# Mutating a minibinder against an archaeal phosphoesterase

The target is a phosphoesterase from an unclassified ANME-2 cluster archaeon, and the sequence shown may be one domain of it. The binder is a 72-residue minibinder.

Target: MKITVISDTHLRPGQPIEILPRPLLDMLASSDMIVHAGDFVSLQCYNELQDINNLVGVAGNTDSREIRHMLPEHTTFEAEGIRIGVTHRGQLSVVDMTGLGYLARELEVDLLIFGHIHRPRLHKSGDITLLCPGSPTSPRQSEPSAAELMIEDGEVSAAIVNFQGKVCGSTEFARSLGRN

Starting binder: GRKRVFVFDAEKYEQKEYTVESPEEARELAKEKFGNDVNIDVERYVDDGVVYQNMEVFDKDGEFVADVDLPL

Co-folded model of the target and the binder:
């Protein structure tokens, strides 16, 4: 299974997803599903992504009222035996890796995907992996980015994809076969 | 000291970098560019030991217009 992970696209009404980098659009269409970690801004962005592929999303702090009413602040799903959580900024007033780790344990996930910081991060905290895809359009002291998950036979590999043609922060981590 | 501030203009869909001396100057920059009547939501996060201030800018109608981010 291949999952494209994005966040913080910040597309207002009238701004179509074709504004996003072409390589990202190709990744979104060719994967098995899309995860968006919040800050779509517009319902149009959400609907256009949903038209491309299966979409799991959470509400971010810049999202329209329509998005915030439709999407949860946190969600979990399972992919090929791997438990995955999604949040925009976690549950604390200050976003940091410690607080995100506590949320991941509370949600009982192997991987927590988050957004908000507009920088790609791939961080292991014990048995939990924390992944931020960064922003494809508004990076902060980083390259425009997304992430790619490859999940097969209970094994997960995660890579940061830069739209300057580099793979940045690429890390593969071992599986949780039989994990409950 | 001097701080790099990232300003994402959501209407133009572009990001620019500026230099400011303080978070207060960054707030004034946001008002100068997006209007004195904007609402600014302030949040903080920590990344690699650095505290950042993120300011999300909404117009008087509540529409998202800008994102302003700098280290503290």
């Amino acid at each position: 299974m291949k999952i494209t992970v994005i966040s913080d696209t910040h597309l207002r009404p009238g701004q179509p997803i074709e504004i996003l980098p072409r390589p990202l659009l190709d990744m979104l269409a060719s994967s098995d599903m899309i995860v968006h970690a919040g800050d779509f801004v517009s319902l149009q962005c959400y609907n256009e992504l949903q038209d491309i592929n299966n979409l799991v999303g959470v509400a971010g702090n810049t999202d329209s009222r329509e998005i915030r009413h439709m999407l949860p602040e946190h969600t979990t799903f399972e992919a090929e035996g791997i438990r995955i959580g999604v949040t925009h900024r976690g549950q604390l007033s200050v976003v940091d890796m410690t607080g995100l780790g506590y949320l991941a344990r509370e949600l009982e996930v192997d991987l927590l995907i988050f957004g908000h910081i507009h920088r790609p991060r791939l961080h292991k905290s014990g048995d939990i992996t924390l992944l931020c895809p960064g922003s494809p359009t508004s990076p902060r002291q980083s390259e425009p980015s997304a992430a790619e998950l490859m999940i097969e036979d209970g094994e997960v590999s995660a890579a940061i994809v830069n739209f300057q043609g580099k793979v940045c922060g690429s890390t593969e981590f071992a599986r949780s076969l039989g994990r409950n | 000291g001097r701080k790099r501030v990232f300003v994402f203009d959501a209407e133009k869909y572009e990001q620019k970098e500026y230099t400011v001396e303080s978070p207060e100057e960054a707030r004034e920059l946001a008002k100068e560019k997006f209007g004195n009547d904007v609402n600014i939501d302030v949040e903080r996060y920590v990344d690699d030991g650095v505290v950042y201030q993120n300011m999300e800018v909404f117009d008087k109608d509540g529409e998202f217009v800008a994102d302003v981010d700098l280290p503290l």

Structures and outcomes alike are computed: every judgment about binding here is a prediction resting on the score of a modelled interface, not on a measurement.

The site on the target is built mostly from loops. One stretch holds H10, L11, R12 and Q15, with I19 on a helix nearby. Others contribute V41, N61 and T62; R89; S93 to D96; H116 to R119, with R121 on a strand; and T137 to Q141. The surface is rich in arginine but also offers greasy patches and exposed backbone.

The starting binder meets it mainly with strands. Its F6, F8 and F64 pack on the target, Y13 and Y45 combine packing with hydrogen bonds, and E43, D47, D67 and D69 form salt bridges with target arginines. In each step below, mutations are made to the parent, the best design so far.

1. The mutations are F6I/Q15S/Y45L/V46I. In the parent, F6 packs on target Q141, and Q15 packs on target S138 while its side chain bonds to the backbone of P139. Y45 packs on target V95 and I117 and hydrogen-bonds to R119 and R140; V46 pairs backbone to backbone with V95 and packs on D96. Predicted affinity falls, and the parent stays. The modelled binder shifts on the target. L45 keeps its packing but loses both hydrogen bonds, while I6, S15 and I46 make only slight contact. A likely factor is that leucine has no polar group to offer the arginines, though four changes came together.

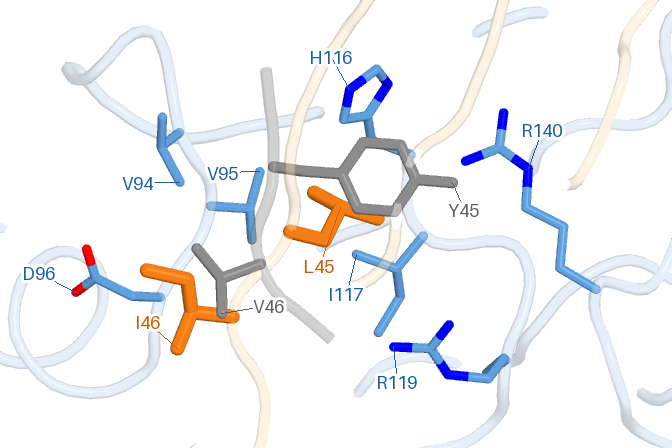
Close-up of Y45L and V46I, with the old side chains gray, the new ones orange and the target's residues, including V95, I117, R119 and R140, blue. Only one of the repeated predictions is pictured each time, with dashes for its possible hydrogen bonds; the text follows the consensus of the predictions, so the two can differ.

2. Next come Q15W/Y45Q. Q15 again starts out against target S138 and the P139 backbone, and Y45 against V95, I117, R119 and R140. Predicted affinity falls sharply, so the parent is kept. W15 now packs on target T137, K166 and C168, and the binder moves with it: F6 leaves Q141 for G169, S170 and F173, and F8 loses H10. Q45 keeps a hydrogen bond to R119 but no packing. Tryptophan's bulk may be what displaces the binder, although the pair is not separated.

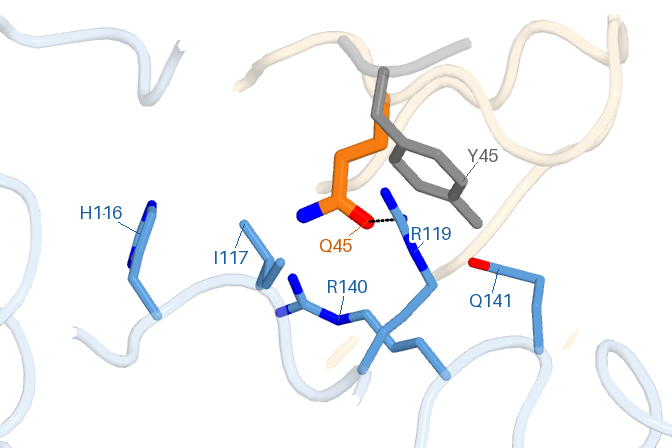
Close-up of Y45Q beside target H116, I117, R119, R140 and Q141.

3. F8Q/Y13D changes two aromatic residues. F8 packs on target H10 and S138. Y13 packs on L11, I19 and T137, and its side chain hydrogen-bonds to T137 and to the backbone of T9. The result is a large drop in predicted affinity, and the parent is unchanged. Q8 holds on to S138 alone, D13 has little contact with anything, and the binder shifts. Both mutations remove an aromatic ring from the interface, which probably costs packing; which one matters more cannot be told.

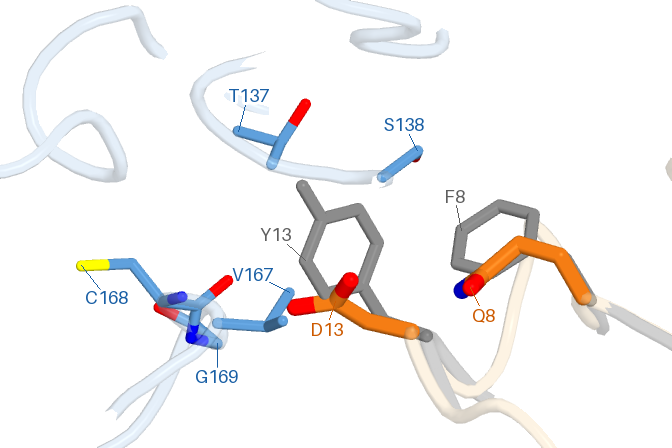
Close-up of F8Q and Y13D near target T137, S138, V167, C168 and G169.

4. The mutations Y13Q/E56V fall on two different strands. Y13 has the contacts just described. E56 hydrogen-bonds to target N61 and packs on T62, but also sits near target D39, which carries the same negative charge. Predicted affinity rises, and Q13 and V56 pass into the new parent. Q13 bonds through its side chain to the backbone of target H10 and to target Q15, and packs on Q15 and I19. V56 touches N61 and T62 only lightly, while E43 gains a hydrogen bond to N61. Glutamine's neutral, polar side chain seems to suit the polar groups here, but the gain belongs to the pair.

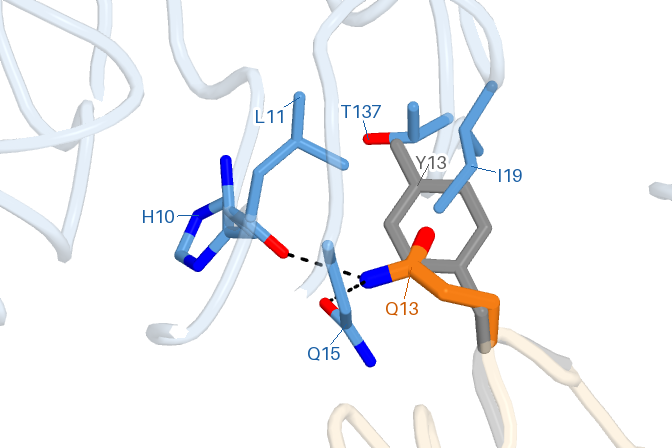
Close-up of Y13Q among target H10, L11, Q15, I19 and T137.

5. R2N/D47G follows. R2 has no steady contact with the target, whereas D47 forms salt bridges with target R119 and R121. Predicted affinity falls; the parent remains. N2 is as idle as R2 was, and G47 has only marginal contact with the two arginines. The neighbouring D48 picks up a salt bridge with R119, but Y45 loses its hydrogen bond there. The likely cost is D47's negative charge, which glycine cannot replace.

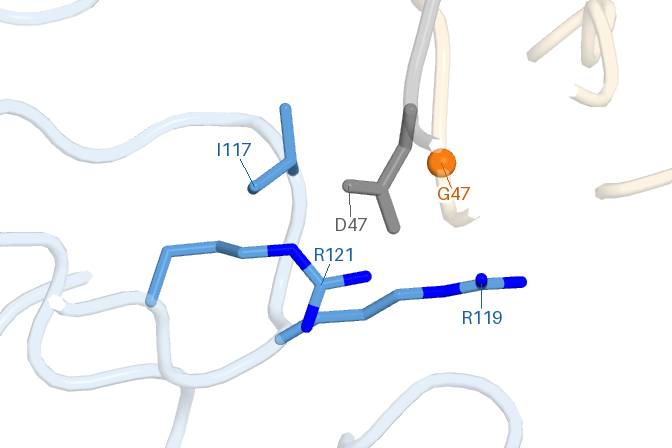
Close-up of D47G facing target I117, R119 and R121.

6. F6L/F64E alters two phenylalanines. F6 packs on target Q141. F64 packs on H10, V41 and T62, and its backbone hydrogen-bonds to R12. Predicted affinity falls steeply and the parent is retained. The model no longer places the binder with confidence, so there are no new contacts to read. One plausible cause is that a charged glutamate cannot replace the packing of F64's ring, but F6L may contribute too.

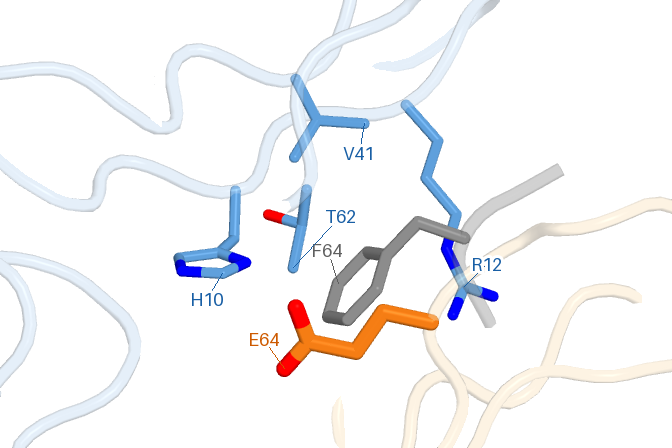
Close-up of F64E in the setting of target H10, R12, V41 and T62.

7. Here the mutations are Q13F/E32K. Q13 makes the polar contacts gained in step 4, to the target's H10 backbone and Q15; E32, on the helix, has no steady target contact. Predicted affinity falls, leaving the parent as it was. F13 packs on target L11, I19 and T137 but makes no hydrogen bonds, and K32 still touches nothing steadily. Phenylalanine has no polar group to satisfy the partners Q13 had, which probably explains the loss.

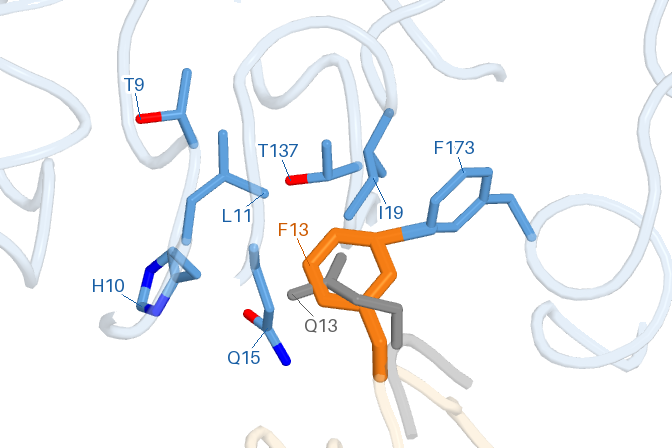
Close-up of Q13F near target H10, L11, Q15, I19 and T137.

8. R2M/F64Y pairs a residue without steady contact, R2, with F64, which packs on target H10, V41 and T62. Predicted affinity is essentially unchanged, so the parent is not replaced. Y64 keeps all of F64's contacts and adds a hydrogen bond to H10, while F58 loses its packing on T62. The added hydroxyl may simply be offset by that loss.

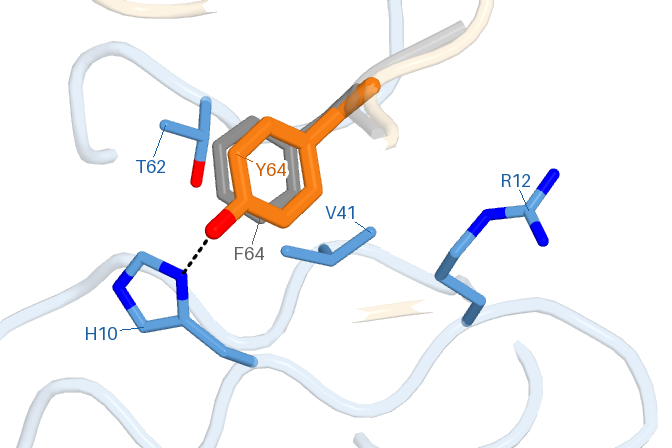
Close-up of F64Y with target H10, R12, V41 and T62.

9. The mutations are F8W/D47E. F8 packs on target H10 and S138, and D47 bridges R119 and R121. Predicted affinity drops a long way, and the parent stands. The model gives no trustworthy placement, so the contacts cannot explain the result. Tryptophan may be too large for the space that F8 fills, but D47E is not ruled out as a cause.

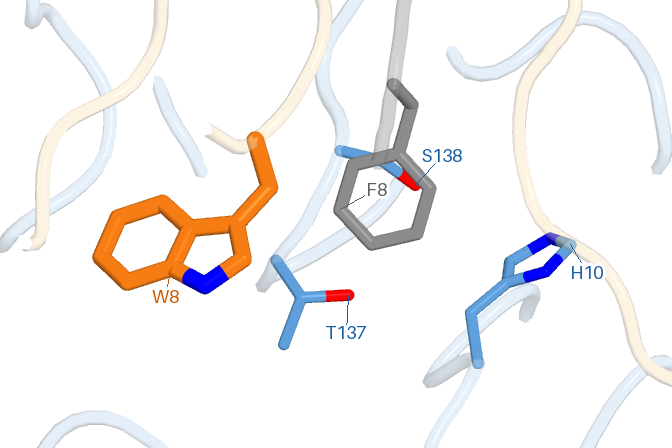
Close-up of F8W against target H10, T137 and S138.

10. Q15N/F64Y brings the tyrosine back with a different partner. Binder Q15 hydrogen-bonds through its side chain to the backbone of target P139, and F64 has the contacts given in step 8. Predicted affinity rises; N15 and Y64 join the parent. N15 now reaches the backbone of target T137, and Y64 again bonds to H10. Since F64Y made almost no difference beside a mutation at a contactless position, the shorter amide of N15 probably contributes much of the gain, though the pair was not split.

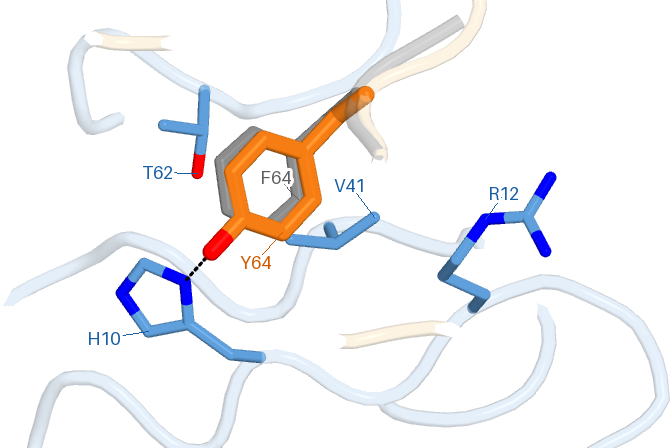
Close-up of F64Y beside target H10, R12, V41 and T62.

11. E17H/D47Q joins a position with no steady contact, E17, to D47 with its salt bridges to target R119 and R121. Predicted affinity falls, and the parent carries on. H17 remains without steady contact. Q47 hydrogen-bonds to R119 and packs on it, but no longer engages R121, and Y45 loses its bond to R119. Glutamine is polar like aspartate but lacks its charge, the likely shortfall beside two arginines.

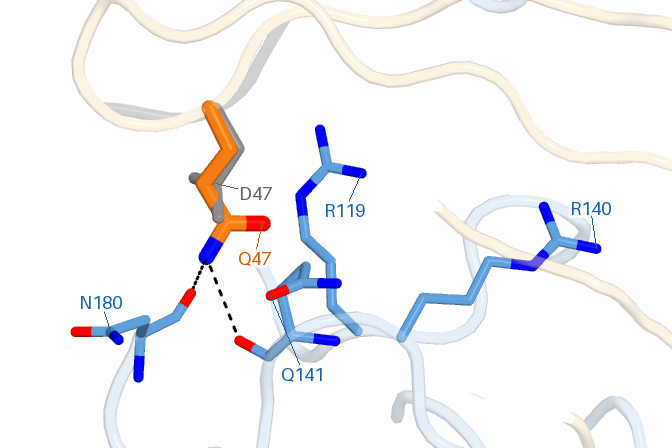
Close-up of D47Q near target R119, R140, Q141 and N180.

12. With F8M/E11K, F8 starts out packed on target H10 and S138, while E11 hydrogen-bonds to target Q15 through its backbone. Predicted affinity falls and the parent is kept. M8 still packs on S138 but not on H10. K11 keeps the backbone bond and packs on target R12. Lysine sets a second positive charge beside that arginine, a possible cost, though F8M may matter as much.

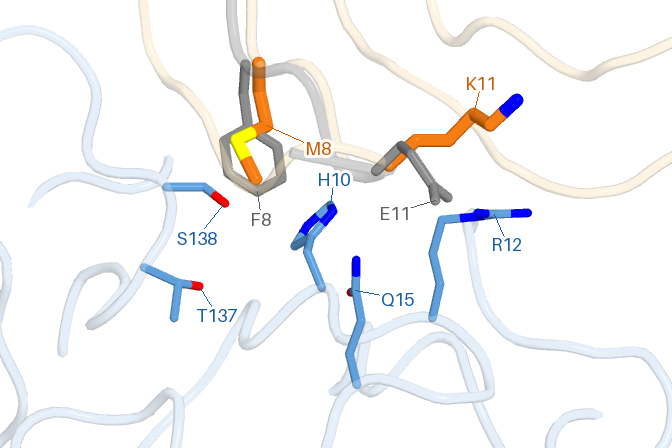
Close-up of F8M and E11K by target H10, R12, Q15, T137 and S138.

13. Four mutations arrive together: F6M/N39T/E43D/V56D. F6 packs on target Q141; N39 has no steady contact; E43 hydrogen-bonds to N61 and H116; V56 lies lightly against N61 and T62. Predicted affinity rises, and all four are carried into the parent. M6 packs on both R140 and Q141. D43 forms a salt bridge with R89 and keeps its bond to H116, D56 hydrogen-bonds to N61 and packs on T62, and T39 stays out of contact. The new pairing of opposite charges at R89 is a plausible contributor, but no single mutation can claim the gain.

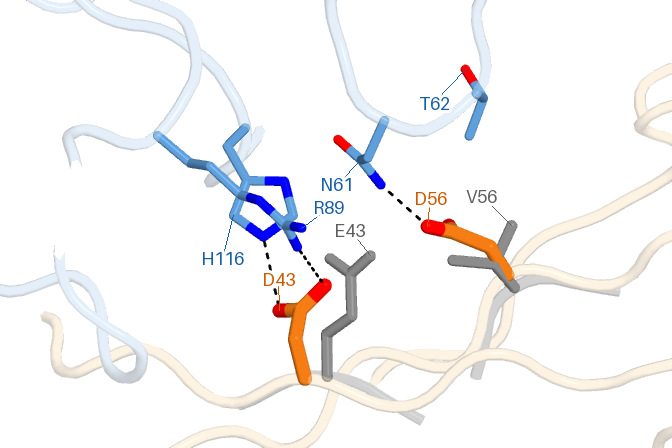
Close-up of E43D and V56D facing target N61, T62, R89 and H116.

14. K12E/R44Y/D47E/D69W follows. K12 has no steady contact, R44 pairs with the backbone of target V95, D47 bridges R119 and R121, and D69 bridges R119 and R140. Predicted affinity barely moves, and the parent holds its place. E47 preserves both salt bridges. Y44 adds packing on V94, and W69 packs on R140 and Q141 without any charge pairing, while Y45 loses its bond to R119. Gains and losses appear to cancel.

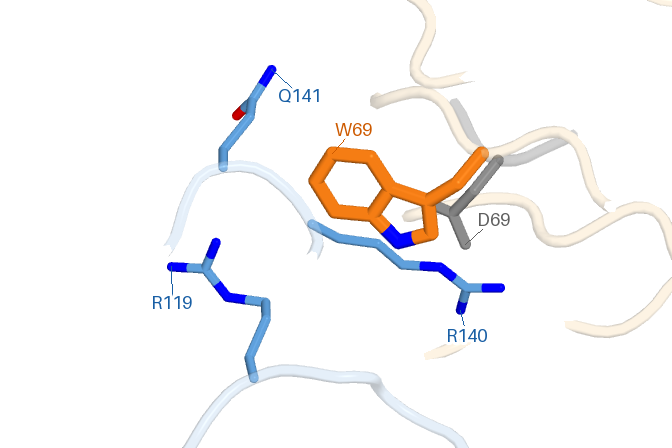
Close-up of D69W over target R119, R140 and Q141.

15. The mutations are D47Q/F58L/Y64D/D69W. D47 and D69 hold target arginines as before, F58 has slight contact with N61 and T62, and Y64 packs on H10, V41 and T62 and bonds to H10. Predicted affinity falls drastically, and the parent is untouched. No reliable placement emerges, so the contacts are silent on the cause. Loss of Y64's aromatic ring is one reasonable suspect among four.

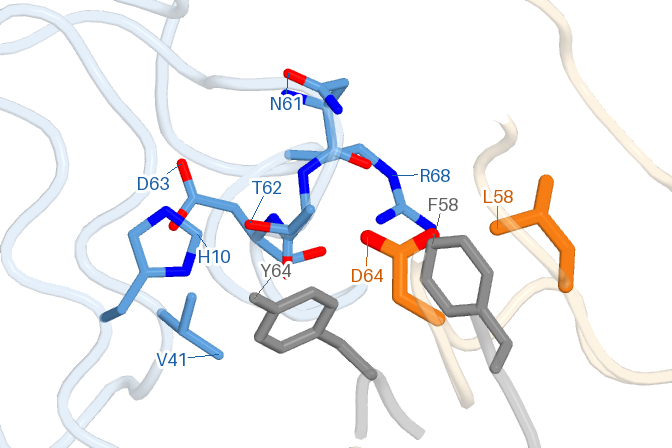
Close-up of F58L and Y64D around target H10, V41, N61 and T62.

16. In D56E/V65T, D56 hydrogen-bonds to target N61 and packs on T62, and V65 only grazes R12. Predicted affinity stays about level, so the parent is not replaced. E56 makes the same two contacts, though it again lies near the like-charged D39 of the target, and T65 grazes R12 as valine did. Aspartate and glutamate share charge and polarity, which fits the small effect.

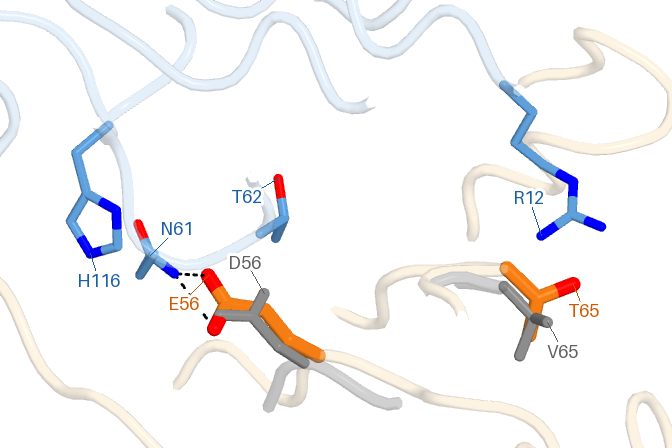
Close-up of D56E and V65T near target R12, N61, T62 and H116.

17. F8V/Y45Q/Y52E/Y64R alters four aromatic residues. F8 packs on target H10 and S138, Y45 on V95 and I117, Y52 on R119, and Y64 on H10, V41 and T62. The predicted affinity falls heavily; the parent survives. The modelled pose is too uncertain to supply contacts. Losing four rings at once would be expected to strip away much packing, but the shares cannot be divided.

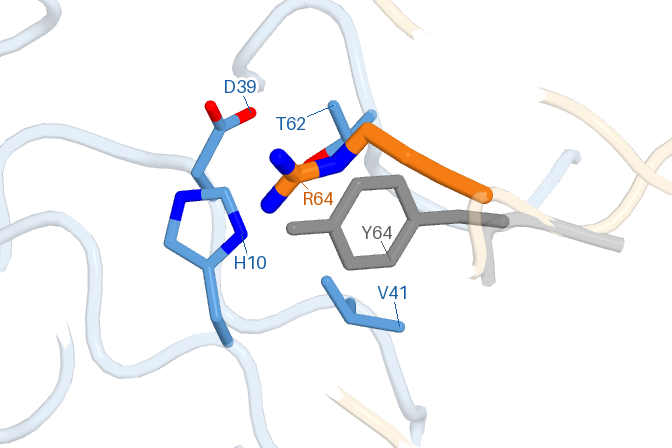
Close-up of Y64R among target H10, D39, V41 and T62.

18. The mutations are Y45M/V46I/Y52E/D69Y. Y45 packs on target V95 and I117 and bonds to R119; V46 pairs with V95 and packs on D96; Y52 packs on R119; D69 bridges R119 and R140. Predicted affinity falls, and the parent stays. M45 packs on H116 and I117 without a hydrogen bond, I46 keeps the pairing with V95 and packs on V94, E52 gains a salt bridge with R119, and Y69 packs on R140 and Q141. M6 loses both its contacts. Methionine cannot supply the polar contact of Y45, a probable part of the cost.

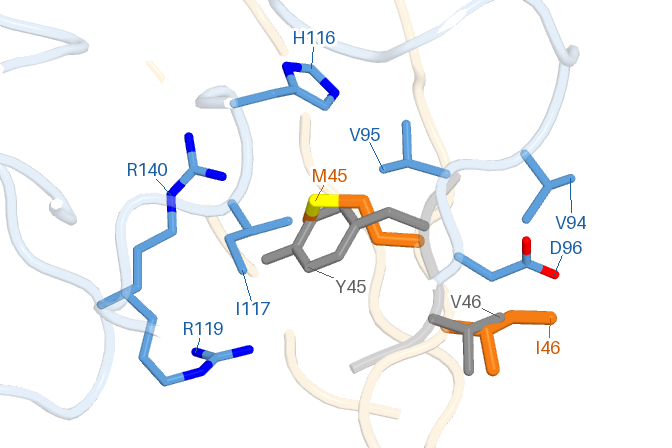
Close-up of Y45M and V46I with target V94, V95, D96, H116, I117 and R119.

The parent formed in step 13 is therefore the final design. It differs from the start by F6M/Y13Q/Q15N/N39T/E43D/E56D/F64Y, and its predicted affinity is far higher.

Final binder: GRKRVMVFDAEKQENKEYTVESPEEARELAKEKFGNDVTIDVDRYVDDGVVYQNMDVFDKDGEYVADVDLPL

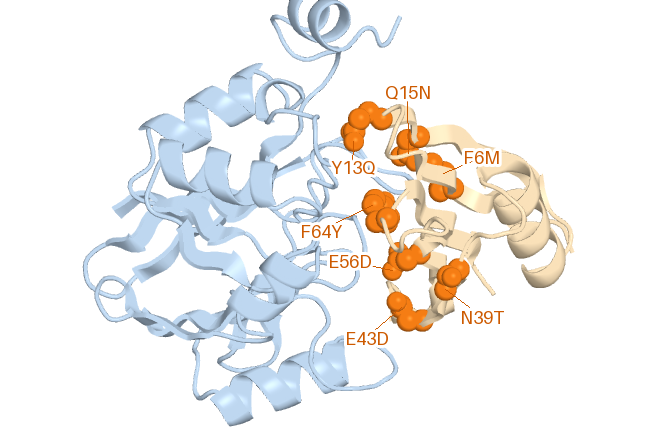
The whole final complex, with the target pale blue, the binder pale orange and the side chains that differ from the start shown as orange spheres.

What does this target want from a binder? The predictions favor particular aromatic residues at 8, 45 and 64. Phenylalanine at 8 meets target H10 and S138, and every replacement tried there, even tryptophan, came with a loss. Tyrosine at 45 both packs and hydrogen-bonds; designs with leucine, glutamine or methionine there all fared worse, always alongside other mutations. At 64, phenylalanine or tyrosine serves, while designs with a charged residue there fared far worse.

Position 47 favors a negative charge for target R119 and R121. Glycine and glutamine accompanied losses, while glutamate kept the salt bridges in one level result but also appeared in a poor design with F8W. Aspartate at 43, facing R89, and an acid at 56, near N61, belong to the best design, though neither was tested alone, and valine at 56 also came with a gain earlier.

Positions 13 and 15 favor neutral amides, glutamine and asparagine respectively, which reach exposed target backbone. Aspartate or phenylalanine at 13, and tryptophan or serine at 15, came with losses and are best avoided. At 6, methionine is found in the best design, but its own share is unknown. The broad lesson is to match the arginines with acids, keep the key rings, and be wary of bulk or misplaced charge where the modelled fit is close.